The target was the RCK N-terminal domain of mouse potassium channel subfamily U member 1: QNHIVVCVFGDAQCTLVGLRNFVMPLRASNYTRQELKDIVFIGSLEYFQREWRFLRNFPKIHIMPGSALYMGDLIAVNVEQCSMCVILATPYKALSSQILVDTEAIMATLNIQSLRITSPTPGSSKSEVKPSSAFDSKERKQRYKQIPILTELKNPSNIHFIEQMGGLDGML

The starting design was a 63-residue minibinder: MSERDPAWARQFRADIRAEFDEALRRYPSSAQRMGLYARVLLRYPGENVSVTVTGDDLLVIVV

Backbone model:
Amino acid sequence: QNHIVVCVFGDAQCTLVGLRNFVMPLRASNYTRQELKDIVFIGSLEYFQREWRFLRNFPKIHIMPGSALYMGDLIAVNVEQCSMCVILATPYKALSSQILVDTEAIMATLNIQSLRITSPTPGSSKSEVKPSSAFDSKERKQRYKQIPILTELKNPSNIHFIEQMGGLDGML
Amino acid sequence: MSERDPAWARQFRADIRAEFDEALRRYPSSAQRMGLYARVLLRYPGENVSVTVTGDDLLVIVV
């Protein structure tokens, strides 16, 4: 349905992400109402209650209680039909380890990447068909829709867990 | 993703970086930068990309 899925890993105890600041560029005054894409946030209900007073004034904002770590929740927000999936870095918590700060963002990215590999190309009406595997993989990679993914990490060393999913990569 | 030679992929990555650099220069909030990055990527609906951001670093994967 051409929406944007936004994965948020905050909870009641973390610093605020600032979701108003994230939404503002996507609701700029130069967009018409018809051009606006729905934004579906997936994450902790307790977290979204902390930011709701800032978010409630934007059009086409939806909250899905759940987690991008669970494939069932990604299916529930129809991530396979989205225009883009955005994964925001896990916010700081006073008791959290800095070594493992990006674990959730990495796992969510990998979950969504697995859907890209198994999803049919754009224009297919049967997105749940699992392709046969390696002997036709070149042709299938060219034919399967890839979900655009934008991932934020806090630790630059963790970028290596996400690279190597095929295609032409490059650090800028 | 349309199948193009590496030259277009280099230019595509350069275009994305130039747009992201503008956002980085003007807006210090990481949440606002991510919103701007998402807005930029919406202008490329036929491109199957993954972009990973850590501070000022970008990893762009074009499929």

The binder's second helix lay across a hydrophobic patch that included target Phe22, Leu26, Met84 and Leu150, while its first strand paired with the target strand running from Ile149 to Leu153. All structures and binding effects here were computed, not measured. Each candidate was made by editing the parent, the best binder up to that point.

## Candidate 1: positions 32 and 34

The predicted effect of histidine in place of Gln32 and asparagine in place of Met34 was strongly negative. In the parent's helix, Gln32 touched target Asn21, and Met34 nestled among target Phe22, Leu88, Leu150 and Glu152. The candidate could not be placed reliably on the target. Polar asparagine probably suited that largely oily pocket poorly, though neither edit was tested alone.

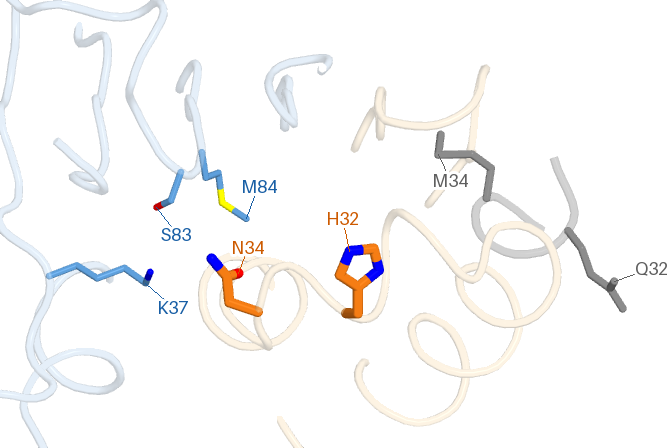
Asparagine in place of Met34 and histidine in place of Gln32 (old gray, new orange), with the parent overlaid on the new pose and target Lys37, Ser83 and Met84 in blue. Here and below, any dashes link polar atoms that lie close in one sampled model; some don't hold up in repeat predictions, and the text doesn't count them.

## Candidate 2: position 38

Leucine in place of Ala38 rendered the binder far more potent in the prediction. From the helix, alanine had reached only target Leu26, whereas leucine also met Ile4, Phe22, Met84 and Val86, apparently filling spare hydrophobic space. This candidate became the parent.

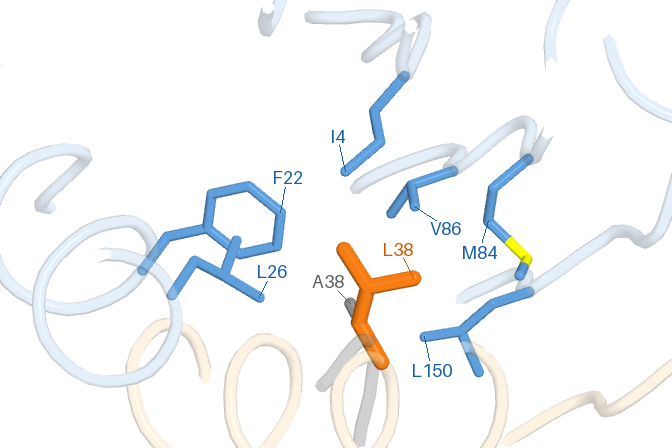
Leucine in place of Ala38, with target Ile4, Phe22, Leu26, Met84 and Val86.

## Candidate 3: positions 50 and 52

With threonine in place of Ser50 and isoleucine in place of Thr52, the binder was expected to bind much like the parent. On the first strand, Thr50 hydrogen-bonded to target Gln113 and Arg116, which serine had only grazed. Ile52 kept target Leu153 and Ile162 but lost Thr151 and Ile159.

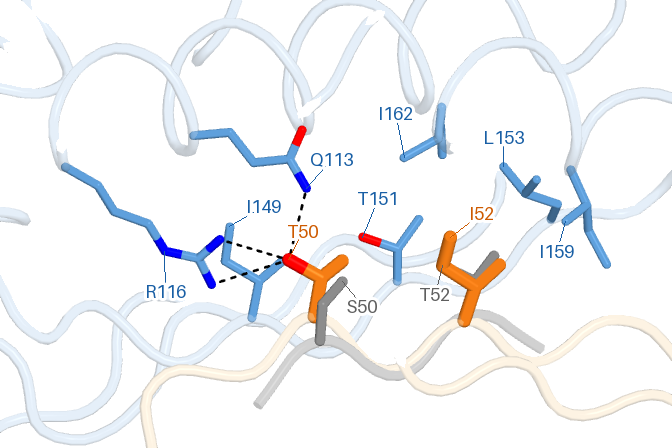
Threonine in place of Ser50 and isoleucine in place of Thr52, with target Gln113, Arg116, Leu153 and Ile162.

## Candidate 4: positions 52 and 54

The computed effect of isoleucine in place of Thr52 and alanine in place of Thr54 was neutral. Ile52 again rested on target Leu153 and Ile162, while Ala54 kept target Leu153 and Pro156 and traded Asn155 for Ile159. Neither threonine hydroxyl seemed essential.

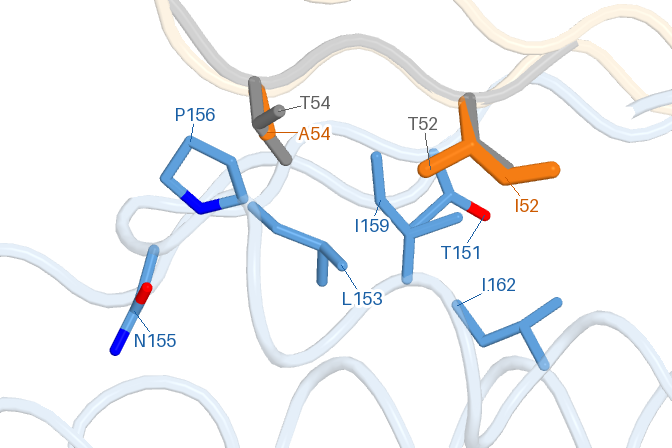
Isoleucine in place of Thr52 and alanine in place of Thr54, with target Leu153, Pro156, Ile159 and Ile162.

## Candidate 5: positions 41 and 50

Methionine in place of Leu41 and threonine in place of Ser50 left predicted potency about equal to the parent's. The longer methionine reached from the helix to target Leu150 as well as Met84, and Thr50 hydrogen-bonded to target Arg116. Packing lost at binder Thr52 and Thr54 may have offset these additions.

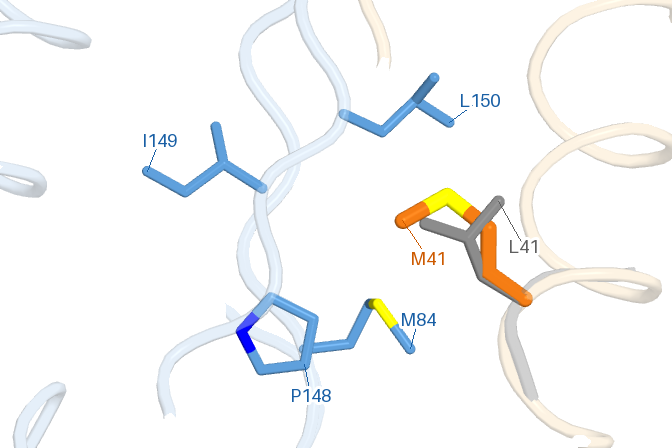
Methionine in place of Leu41, with target Met84 and Leu150.

## Candidate 6: position 50

With only threonine in place of Ser50, the modelled binder ended up level with the parent. Threonine hydrogen-bonded to target Gln113 and Arg116 and touched Ile149, but binder Ser29 and Ser30 lost their bonds to target Asn21 and Glu152. New hydrogen bonds often yield little, since they replace bonds to water.

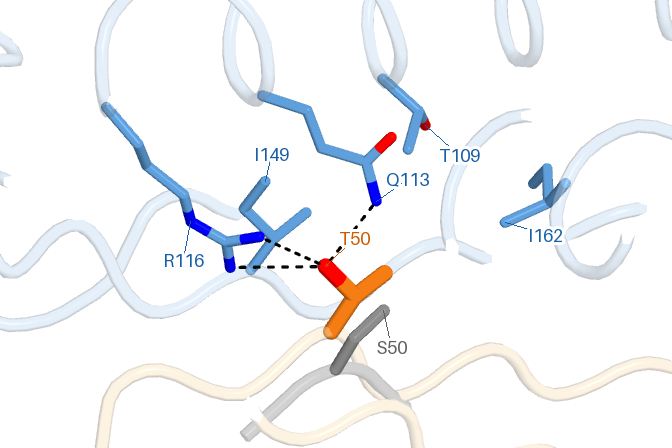
Threonine in place of Ser50, with target Gln113, Arg116 and Ile149.

## Candidate 7: positions 34 and 54

Leucine in place of Met34 and valine in place of Thr54 had a strongly negative effect on predicted binding. Met34 had occupied the pocket by target Phe22 and Leu88, and Thr54 had lain against target Leu153, Asn155 and Pro156. No dependable binding arrangement emerged, so contacts could not show which edit was responsible.

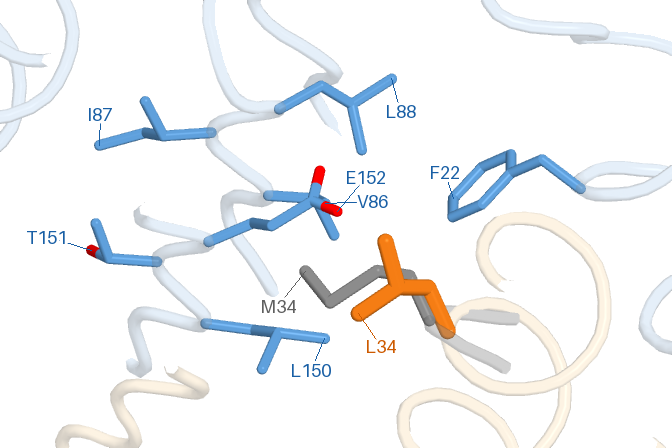
Leucine in place of Met34, with target Phe22, Leu88, Leu150 and Glu152.

## Candidate 8: positions 29 and 36

Tyrosine in place of Ser29 and tryptophan in place of Leu36 were predicted to make the binder far less potent. The loop serine's hydrogen bond to target Asn21 disappeared, while tryptophan, on the helix, still met target Pro25. The binder shifted and lost some packing against target Ile4, Phe22 and Leu150, suggesting that one or both bulky rings unseated it.

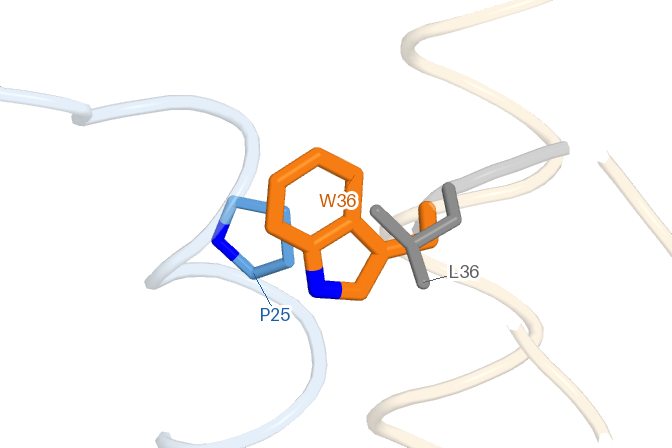
Tryptophan in place of Leu36, with target Pro25.

## Candidate 9: positions 54 and 61

Given tyrosine in place of Thr54 and threonine in place of Ile61, the binder roughly matched the parent's computed affinity. Tyrosine touched target Leu153, Pro156 and Ile159, just as alanine had. On the second strand, Ile61 had skimmed target Glu163 and Gly166, whereas threonine lay against Leu168 and Asp169, without evident benefit.

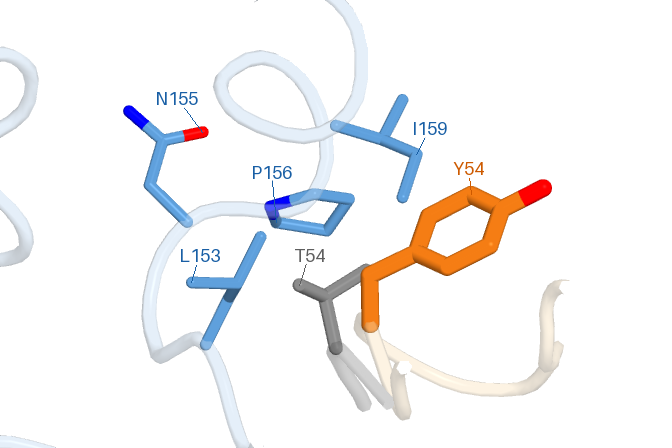
Tyrosine in place of Thr54, with target Leu153, Pro156 and Ile159.

## Candidate 10: positions 38 and 61

The predicted effect of alanine in place of Leu38 and glutamate in place of Ile61 was positive, and both were carried forward. Local contacts did not explain this: alanine gave up target Ile4, Phe22 and Val86, and glutamate only brushed target Ile162 and Glu163. Elsewhere, binder Glu47 gained a salt bridge to target Lys141, and binder Asn48 gained hydrogen bonds to target Gln146 and Ile147.

Glu61 was now the only difference from the starting design, so it accounted for the advantage over that design, perhaps indirectly. Nothing showed that removing the leucine had itself helped.

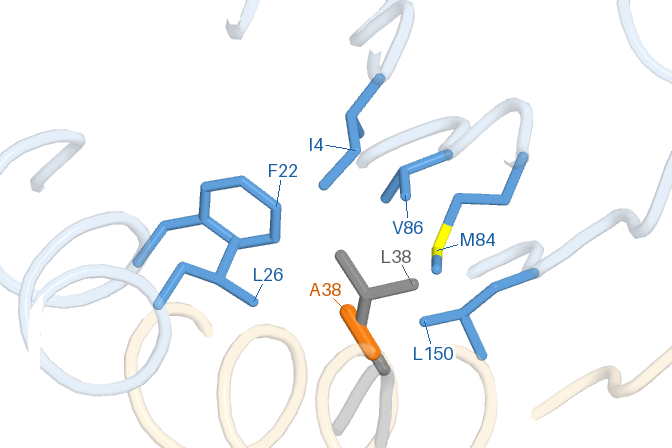
Alanine in place of Leu38, with target Ile4, Phe22, Leu26, Met84 and Val86.

## Candidate 11: positions 46 and 52

Glutamine in place of Gly46 and methionine in place of Thr52 rendered the modelled binder slightly less potent. The loop glutamine scarcely reached target Pro148, and methionine kept target Thr151, Leu153 and Ile159 but lost Ile162. Binder Glu47 also lost its salt bridge, which may have contributed.

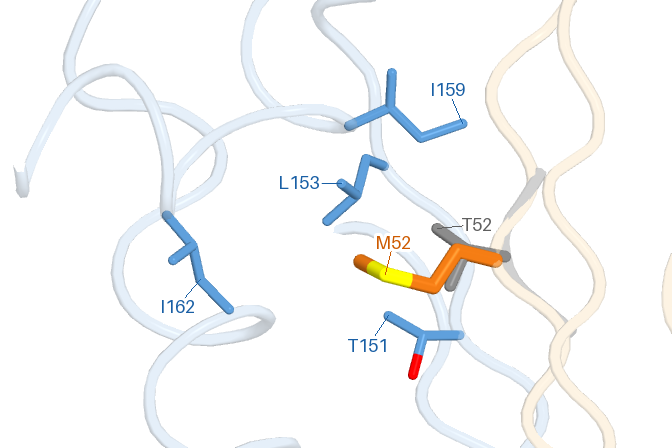
Methionine in place of Thr52, with target Thr151, Leu153, Ile159 and Ile162.

## Candidate 12: positions 39 and 59

With tyrosine in place of Arg39 and histidine in place of Leu59, expected binding stayed close to the parent's. On the helix, arginine had touched target Pro25 and hydrogen-bonded to Tyr31; tyrosine bonded to target Asn30 instead, possibly an even trade. On the second strand, histidine preserved leucine's contacts with target Ile159 and Glu163.

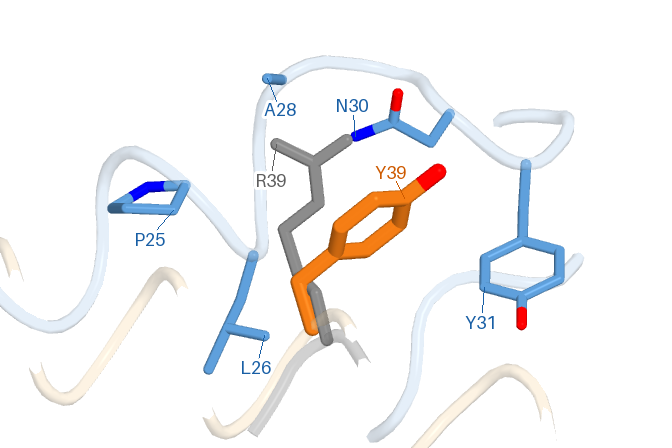
Tyrosine in place of Arg39, with target Pro25, Asn30 and Tyr31.

## Candidate 13: position 54

The computed effect of tryptophan in place of Thr54 was neutral. Threonine's hydrogen bond to the backbone of target Leu153 was lost, but packing against Leu153, Pro156 and Ile159 remained. The large ring found no new partners, suggesting an open position with room to spare.

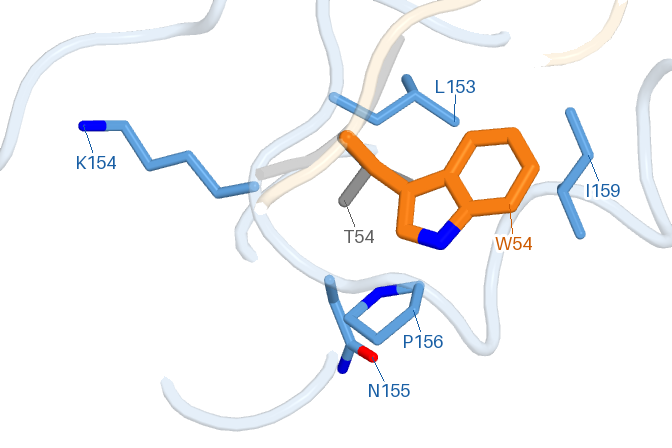
Tryptophan in place of Thr54, with target Leu153, Pro156 and Ile159.

## Candidate 14: positions 50 and 54

Threonine in place of Ser50 and alanine in place of Thr54 were predicted to make the binder slightly more potent, and this candidate became the parent. Thr50 kept serine's hydrogen bond to target Arg116. Ala54 stayed against target Leu153 and Pro156, giving up Ile159 and the backbone bond. The contacts offered no clear reason for the small gain, and neither edit was tried alone on this parent.

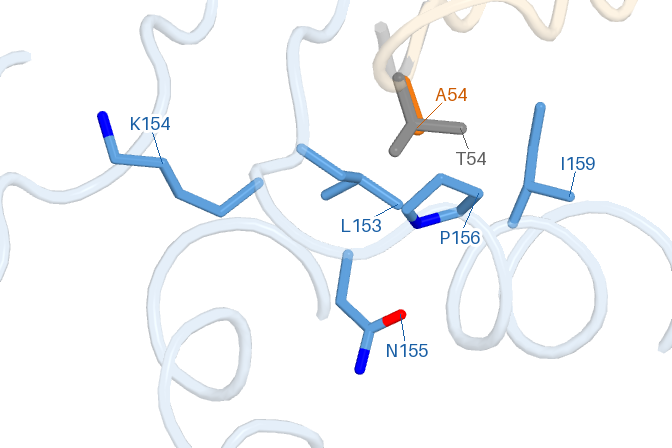
Alanine in place of Thr54, with target Leu153, Pro156 and Ile159.

## Candidate 15: position 31

With valine in place of Ala31, the design ended up a weaker binder in the prediction. Both side chains met target Val17 and Phe22, but binder Ser29 lost its bond to target Asn21, and contacts changed along the helix. Branched valine may have crowded this spot, and it generally suits helices less well than alanine.

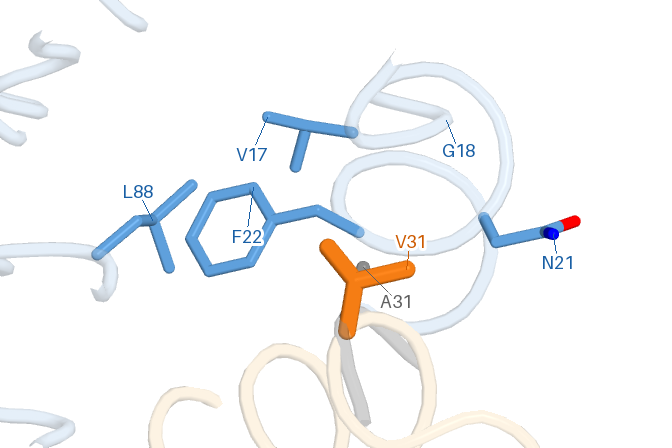
Valine in place of Ala31, with target Val17, Asn21 and Phe22.

## Candidate 16: position 34

Leucine in place of Met34 had a neutral effect on modelled binding. Like methionine, it met target Phe22, Leu88, Leu150 and Glu152. This pointed to Val54, or the combination, as the trouble in candidate 7, although the parents differed.

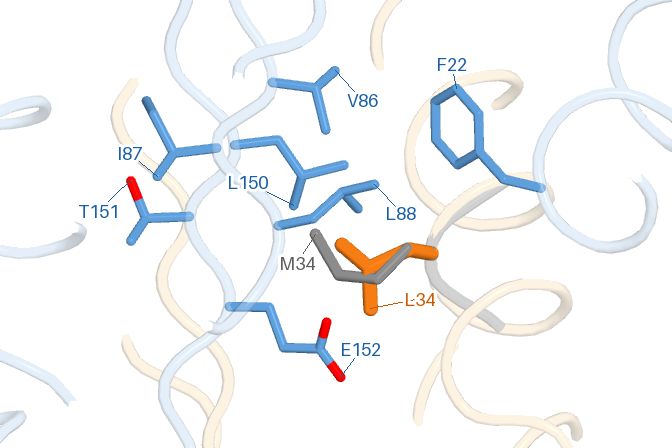
Leucine in place of Met34, with target Phe22, Leu88, Leu150 and Glu152.

## Candidate 17: position 46

Isoleucine in place of Gly46 lowered the binder's predicted potency. Glycine had hardly contacted target Gln146; isoleucine leaned on target Pro148, but binder Asn48 and Arg39 lost hydrogen bonds to target Arg116 and Tyr31. The loop may have favored backbone angles that come most easily to glycine, which would also fit candidate 11.

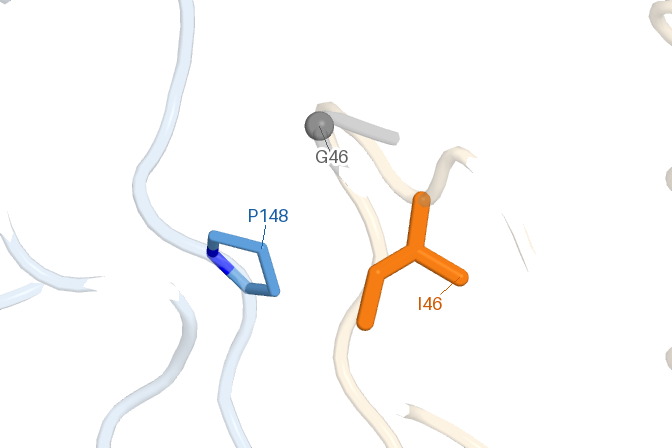
Isoleucine in place of Gly46, with target Pro148 and the parent overlaid on the new pose.

## What the predictions favored

Candidate 14 was the best overall, predicted to bind far better than the start. It carried threonine in place of Ser50, alanine in place of Thr54 and glutamate in place of Ile61: MSERDPAWARQFRADIRAEFDEALRRYPSSAQRMGLYARVLLRYPGENVTVTVAGDDLLVEVV

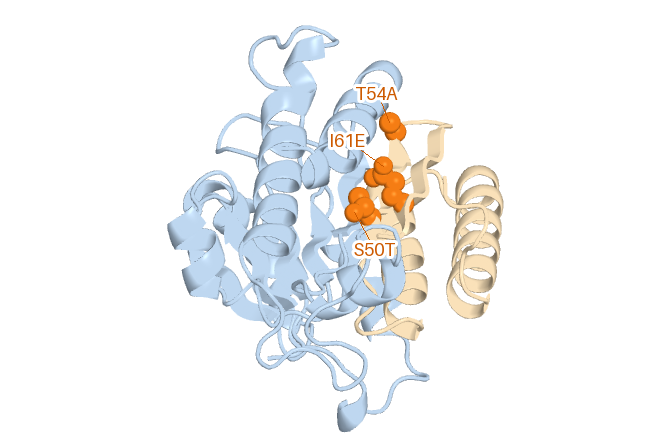
The final complex, with the target pale blue, the binder pale orange and side chains that differ from the start as orange spheres.

The predictions favored a hydrophobic helix face beside a paired strand. Binder Ala31, Met34, Tyr37, Ala38, Leu41 and Leu42 covered the target's oily patch, while binder Val49, Val51 and Val53 made backbone hydrogen bonds to target Ile149, Thr151 and Leu153. Around them, binder Ser29, Glu47 and Thr50 supplied polar partners for target Asn21, Lys141 and Arg116, respectively.

On the binder, the preferred choices were alanine at 31, methionine or leucine at 34, glycine at 46, a small hydroxyl side chain at 50 and glutamate at 61. Leucine at 38 far outdid alanine alongside Ile61 but was never combined with Glu61. Position 54 accepted alanine, threonine or an aromatic ring, with no reward for size.

The predictions argued against valine at 31 and isoleucine at 46. They argued more strongly against three pairs whose members could not be blamed individually: His32 with Asn34, Leu34 with Val54, and Tyr29 with Trp36.